# Mutations in a nanobody designed against an ArsR family transcriptional regulator

Target, an ArsR family transcriptional regulator: MSSGRTQYESDSDTVLSALGNKYSAEILCAAGTPKSAQALSEDIEIPIATCYRRIEELVDAGLLTCEGRELSEKGRRTNIYRRTVDELEVDFSEAEPEFSRKRRTEAKNQLQDQLEE

Starting nanobody (VHH), numbered sequentially along the chain: EVQLVESGGGLVQPGGSLRLSCAASGFTFGSYFAGWFRQAPGQEREFVALITPRGSYTDYSDSAKGRFTISRDNAKNTVYLQMNSLKPEDTGVYFCAATSDDGDFRSASIYEYWGQGTQVTVSS

In silico complex, binder last:
Amino acid sequence: MSSGRTQYESDSDTVLSALGNKYSAEILCAAGTPKSAQALSEDIEIPIATCYRRIEELVDAGLLTCEGRELSEKGRRTNIYRRTVDELEVDFSEAEPEFSRKRRTEAKNQLQDQLEE
Amino acid sequence: EVQLVESGGGLVQPGGSLRLSCAASGFTFGSYFAGWFRQAPGQEREFVALITPRGSYTDYSDSAKGRFTISRDNAKNTVYLQMNSLKPEDTGVYFCAATSDDGDFRSASIYEYWGQGTQVTVSS
Repeated sequence: MSSGRTQYESDSDTVLSALGNKYSAEILCAAGTPKSAQALSEDIEIPIATCYRRIEELVDAGLLTCEGRELSEKGRRTNIYRRTVDELEVDFSEAEPEFSRKRRTEAKNQLQDQLEE
Repeated sequence: EVQLVESGGGLVQPGGSLRLSCAASGFTFGSYFAGWFRQAPGQEREFVALITPRGSYTDYSDSAKGRFTISRDNAKNTVYLQMNSLKPEDTGVYFCAATSDDGDFRSASIYEYWGQGTQVTVSS
């Protein structure tokens, strides 16, 4: 009945396509706290250009969000990204698959950021 | 039916600027990496710049860095190269390229589609 669940606004085909791409799941796993594309590229050991392609796809699908900017080692500000969900549920009982998720709250994000320093 | 058409080349004095355009048709341009390459007579095509499908990452050759800016407008299916502080060694034919593959995007071999090129000549 009631839950913290929010119905997805993104097209289910877009979500399926983004999740099916190489490295997408690893990026989502690594982005529980805000991370730059450079940090994600290093964590997953993939080329930076490929990492940005995956990030762009995940942002388009609503699975990743740009949370702001941080100072890079070269003194420039760079975008940081966080996953928007910890869990996805897919329902195959209808004519098309339906995704649902519990969006991360601002309070949960702030708590996670404090624990991870 | 896939086409990339470059424009904006020409003759310019050292220190001058040019803006190249590359109009794409026949495919979903916003899903493609785009790049600019150049070729002087008797040379192989040389990487100049690349941009991700949505424009969130760009990279440049050492010779282009700080002087050239790649950008894109996916609503117009167009990628641009703004070239400032031009030097005689920038003279050559500039090619637009696009790919949906992953790989070494600084290498010409990853790119599936190529334009016919536009001439840039930097001379006094």

All structures and effects on binding are computational predictions and have not been tested by experiment.

(1) The CDR3 mutation T99E ranked far lower than the starting design, which remained the baseline. Binder T99 had made only marginal contact with target R53, and the mutant could not be placed on the target with confidence. Although glutamate can pair with arginine, the longer, charged side chain may have fitted poorly at the base of CDR3.

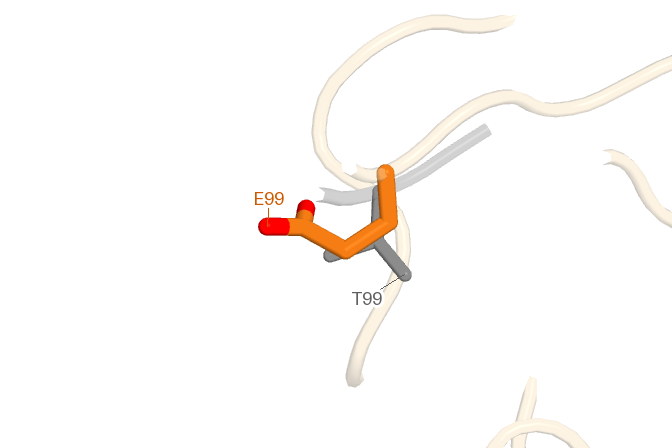
Binder mutation T99E, with no target residue near enough to be drawn; close-ups show the old side chain in gray, the new one in orange and target residues in blue. Each close-up shows one of several predicted models, with close polar atoms joined by dashes; the description keeps to bonds found in a majority of the models.

(2) F105P, also in CDR3, was predicted to be severely damaging and was not kept. The ring of binder F105 had rested against target A49, a helical residue whose small side chain lets a large hydrophobic group approach closely. No reliable binding mode emerged with proline, which probably could not cover the same surface and may also have distorted the loop backbone.

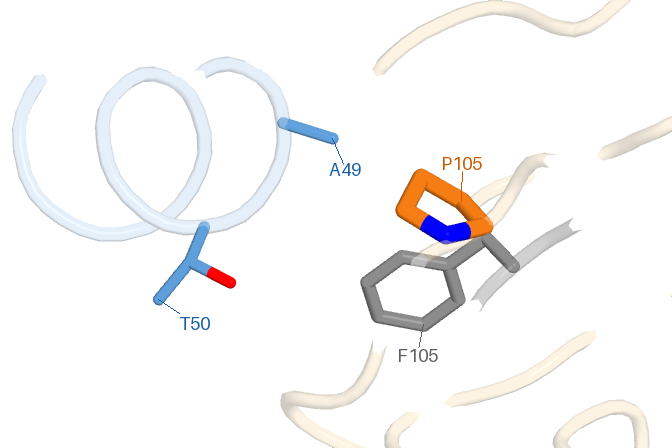
Binder mutation F105P beside target A49 and T50.

(3) The CDR3 mutant D102G ranked far below the baseline and was discarded. Binder D102 had formed salt bridges with target R53 and R54, a single carboxylate serving adjacent arginines. With glycine, the position of the nanobody on the target became uncertain. Loss of this charge pairing was the likeliest cause, although added loop flexibility could have contributed.

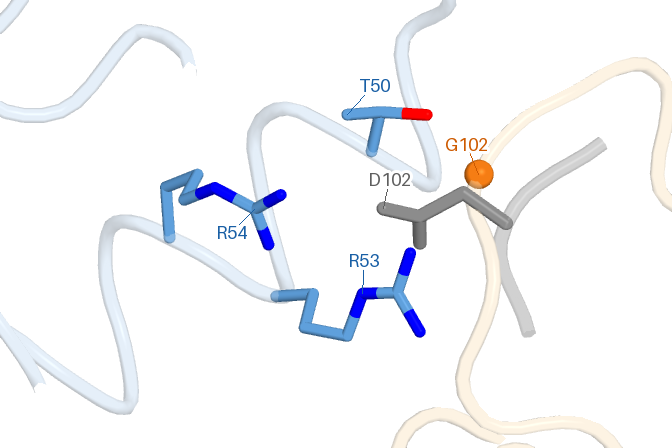
Binder mutation D102G with target T50, R53 and R54.

(4) F105Y in CDR3 was predicted to be advantageous. Tyrosine preserved the packing of the phenylalanine ring against target A49 and added a hydrogen bond to target R53. Together with the proline result, this suggested that the site suited an aromatic ring, and that a hydroxyl at its edge could engage the nearby arginine without sacrificing hydrophobic contact. The mutant became the baseline.

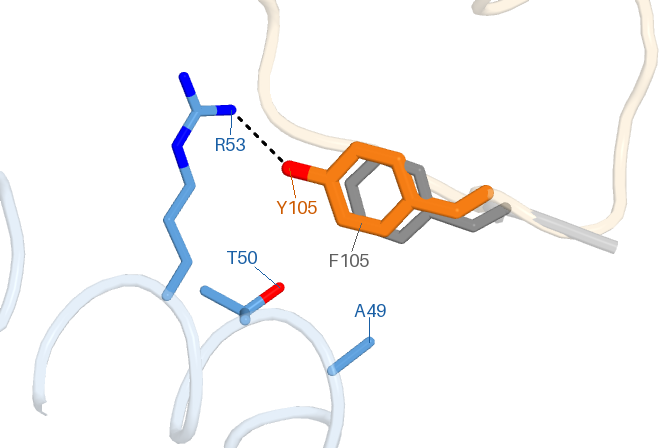
Binder mutation F105Y with target A49, T50 and R53.

(5) With T52H in CDR2, the design ranked far lower, and the baseline was unchanged. Binder T52 had been hydrogen-bonded to target E56, whereas the histidine mutant gave no dependable model of the complex. Histidine can also donate a hydrogen bond, but its ring is larger and holds the donor farther from the backbone, so it may have been unable to reproduce the geometry of the short hydroxyl side chain.

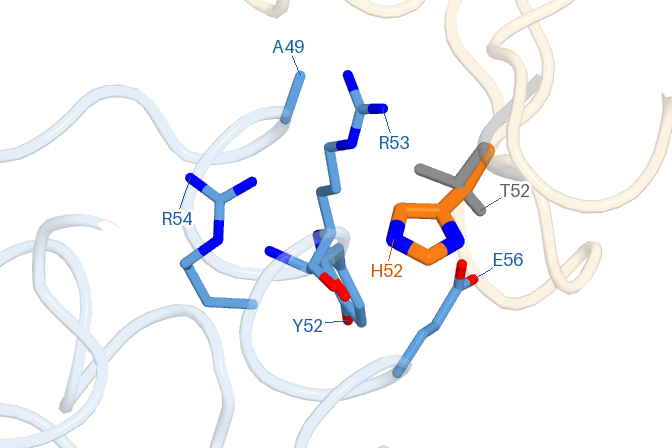
The T52H mutant laid onto the earlier design's pose, with target A49, Y52, R53, R54 and E56.

(6) The CDR1 mutation F33W was predicted to be highly damaging and was dropped. Binder F33 had lain against target A49 and R53, the same residues contacted by binder Y105. The mutant had no well-defined placement on the target. Since tryptophan is also aromatic and hydrophobic, its extra bulk in this shared space was the more plausible problem.

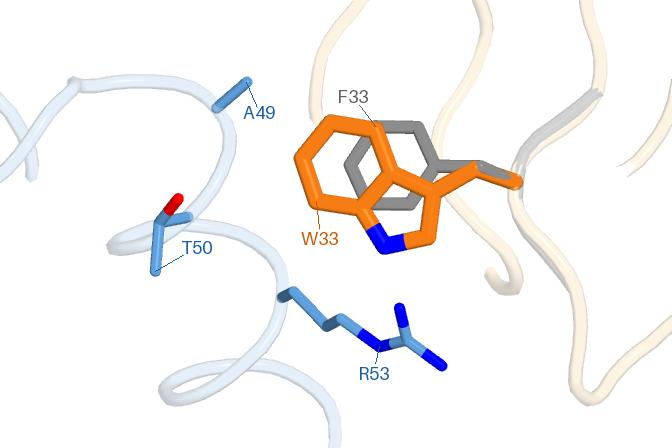
The F33W mutant superimposed on the earlier design's pose, with target A49, T50 and R53.

(7) Y57L in CDR2 ranked much lower than the baseline, so tyrosine was retained. Binder Y57 had covered a largely hydrophobic patch formed by target I48, A49 and Y52. The leucine complex was too uncertain for contacts to be assigned. Hydrophobicity alone appeared insufficient here, perhaps because a shorter, branched side chain could not span the patch as a flat ring did.

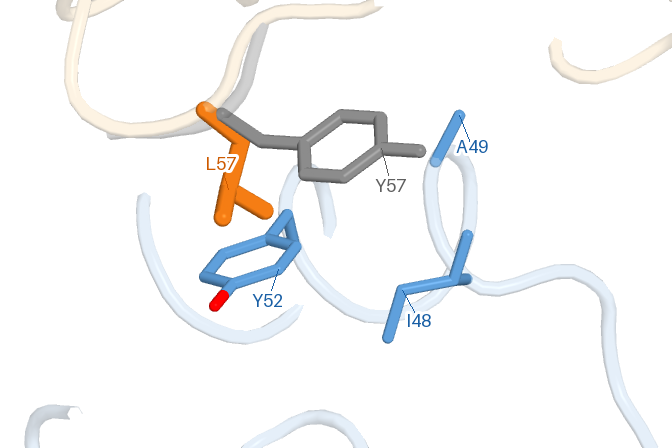
The Y57L mutant laid onto the earlier design's pose, with target I48, A49 and Y52.

(8) The CDR2 mutation S56G was predicted to be strongly damaging and was not carried forward. Binder S56 had packed against target Y52 and E56 and had hydrogen-bonded to that glutamate through both side chain and backbone. No trustworthy binding mode was found for the mutant. Glycine can still form backbone hydrogen bonds, but removing the side chain probably left a gap against the target and loosened the CDR2 turn.

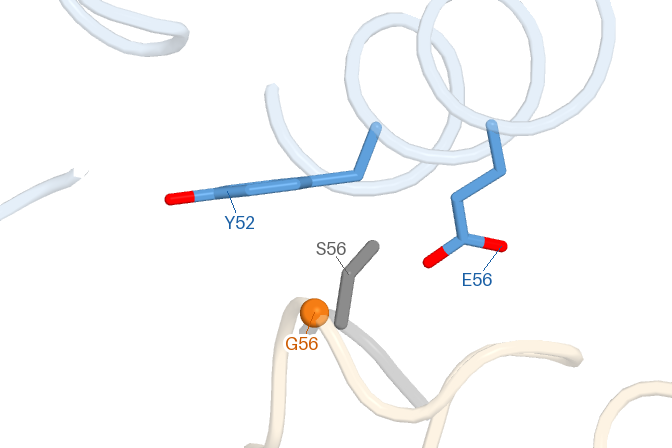
Binder mutation S56G beside target Y52 and E56.

(9) The CDR2 double mutant R54K/G55Y ranked far lower, leaving the baseline in place. Binder R54 had formed a salt bridge with target D60, as well as packing against target E56 and making a backbone hydrogen bond to it. Binder G55 had only grazed that glutamate. The mutant could not be positioned reliably. Lysine kept the charge but has less reach than arginine, and tyrosine may have strained a turn that relied on glycine; the two effects could not be separated.

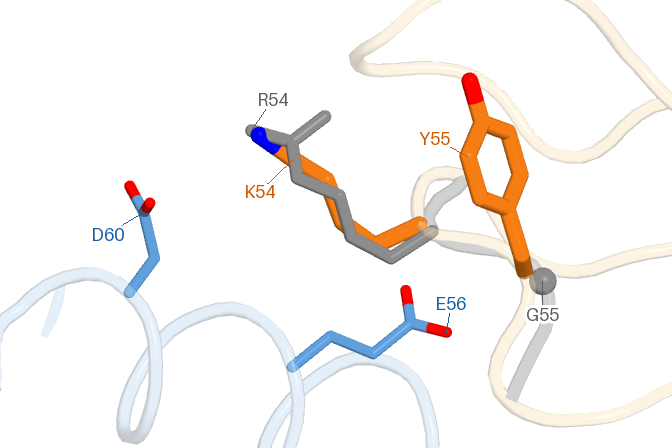
Binder mutations R54K and G55Y with target E56 and D60.

(10) D101Q in CDR3 ranked higher and joined F105Y in the baseline. Aspartate and glutamine each made a backbone hydrogen bond to target R53, so the contacts did not explain the gain. The comparison with D102G was nevertheless informative: of these neighboring binder aspartates, only D102 had formed salt bridges with the target, and the charge at position 101 was dispensable.

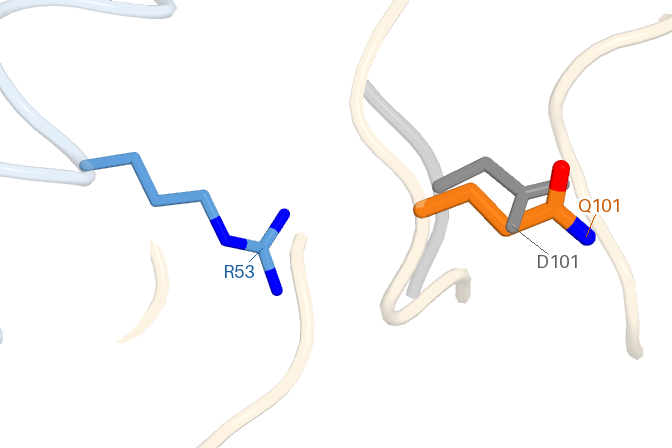
Binder mutation D101Q beside target R53.

(11) R54F in CDR2 was predicted to be damaging, and arginine was kept. Binder F54 preserved the backbone hydrogen bond and packing with target E56, and binder G55 gained a backbone hydrogen bond to the same residue. The salt bridge with target D60, however, gave way to simple packing. A nonpolar ring is a poor partner for a carboxylate, and the lost charge pair apparently outweighed the added hydrogen bond.

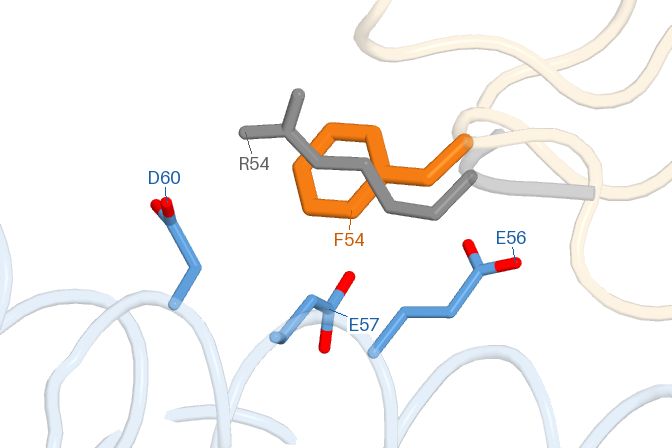
Binder mutation R54F with target E56, E57 and D60.

(12) The CDR2 mutation T52H, now made in the baseline carrying D101Q, ranked far lower and was again rejected. As in mutant 5, replacing the threonine that hydrogen-bonded to target E56 left no credible model of the complex. The change in CDR3 had not made histidine acceptable, consistent with a local constraint on size or geometry in CDR2.

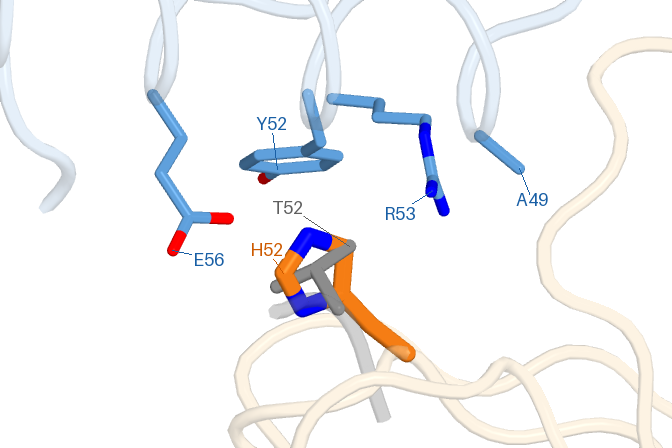
Binder mutation T52H with target A49, Y52, R53 and E56.

(13) Combining Y57R in CDR2 with S100Y in CDR3 was predicted to be severely damaging, and neither mutation was kept. In the baseline, binder Y57 lay over target I48, A49 and Y52, while binder S100 made a backbone hydrogen bond to target R53. The mutant's contacts could not be determined with confidence. Loss of the ring at position 57 may have been enough, as it was with leucine, but a penalty from the bulkier residue at position 100 could not be excluded.

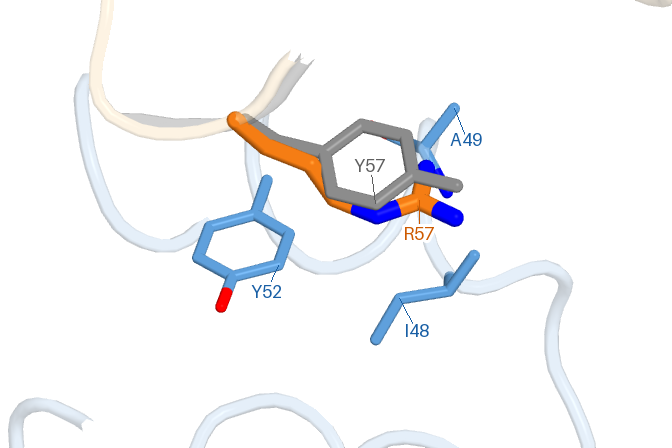
Binder mutation Y57R, with the mutant laid onto the earlier design's pose, beside target I48, A49 and Y52.

(14) The mutant carrying F33L in CDR1 and S56F in CDR2 ranked higher and became the baseline. Binder L33 stayed against target R53 but lost the contact with target A49. Binder F56 gave up the serine's side-chain hydrogen bond to target E56, kept the backbone one, and extended its packing from target Y52 and E56 to I55. Elsewhere, binder P53 and Y105 gained packing against target R53, and binder G55 gained a backbone hydrogen bond to target E56. Broader hydrophobic contact at position 56 may have more than repaid the lost hydrogen bond, and the smaller leucine may have let the loops settle closer. Neither mutation was tested alone, so the gain belonged to the pair.

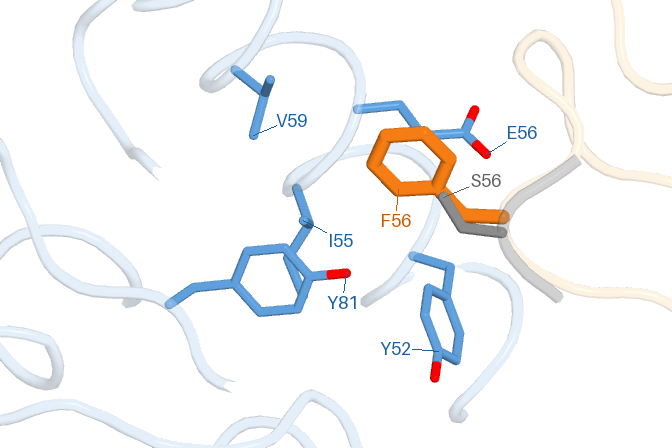
Binder mutation S56F with target Y52, I55, E56, V59 and Y81.

(15) R54F in CDR2 together with S100E in CDR3 ranked lower, and the baseline stood. Binder F54 again kept its contacts with target E56 but merely packed against target D60, without a salt bridge. Binder E100 scarcely reached target R53, losing the backbone hydrogen bond made by serine. That arginine gained backbone hydrogen bonds with binder S31 and T99 but lost its salt bridge with binder D102. The added acid thus produced no new charge pair, although its own cost was unclear because R54F alone had already been predicted to be damaging.

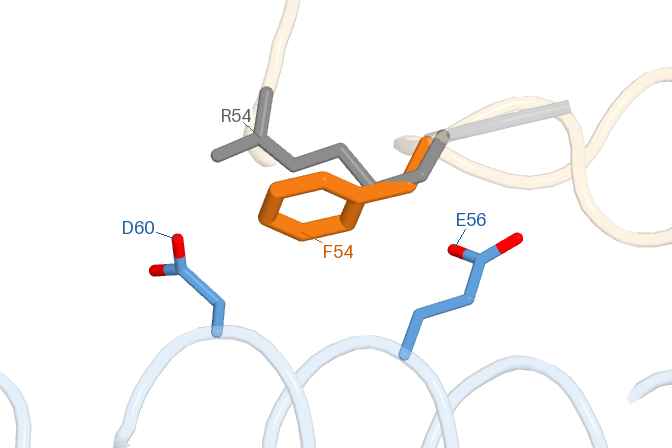
Binder mutation R54F beside target E56 and D60.

The best design overall was mutant 14, which carried F33L, S56F, D101Q and F105Y. It ranked far higher than the starting nanobody, and its interface was predicted with moderate confidence.

Final nanobody: EVQLVESGGGLVQPGGSLRLSCAASGFTFGSYLAGWFRQAPGQEREFVALITPRGFYTDYSDSAKGRFTISRDNAKNTVYLQMNSLKPEDTGVYFCAATSQDGDYRSASIYEYWGQGTQVTVSS

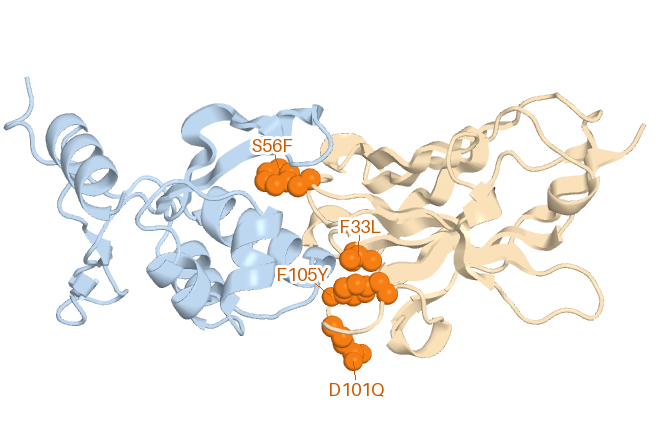
The whole final complex, with the target in pale blue, the binder in pale orange and the side chains that differ from the start as orange spheres.

Overall, the predictions favored a binder that matched both the charged and the hydrophobic parts of a helical site on the target. On the basic side, they favored aspartate at binder position 102 to pair with target R53 and R54, and tyrosine at 105 to cover target A49 and hydrogen-bond to target R53. Binder positions 100 and 101 held that arginine through backbone hydrogen bonds, with serine retained at 100 and glutamine preferred to aspartate at 101. On the acidic side, they favored arginine at binder position 54 opposite target D60, and a compact threonine at 52 that joined the backbone of binder residues 54 to 56 in engaging target E56. The hydrophobic surface of target I48, A49, Y52 and I55 was best covered by tyrosine at binder position 57 and phenylalanine at 56, the latter in combination with leucine at 33.

The predictions disfavored removing the binder's salt-bridging side chains at 54 or 102, replacing the aromatic rings at 57 or 105, and placing glycine at 56. They also disfavored the larger residues tried at 33 (tryptophan), 52 (histidine) and 99 (glutamate), and no mutant with an extra acid near target R53 ranked higher. Tyrosines at binder positions 55 and 100 appeared only in low-ranking double mutants, so their individual effects remained unresolved.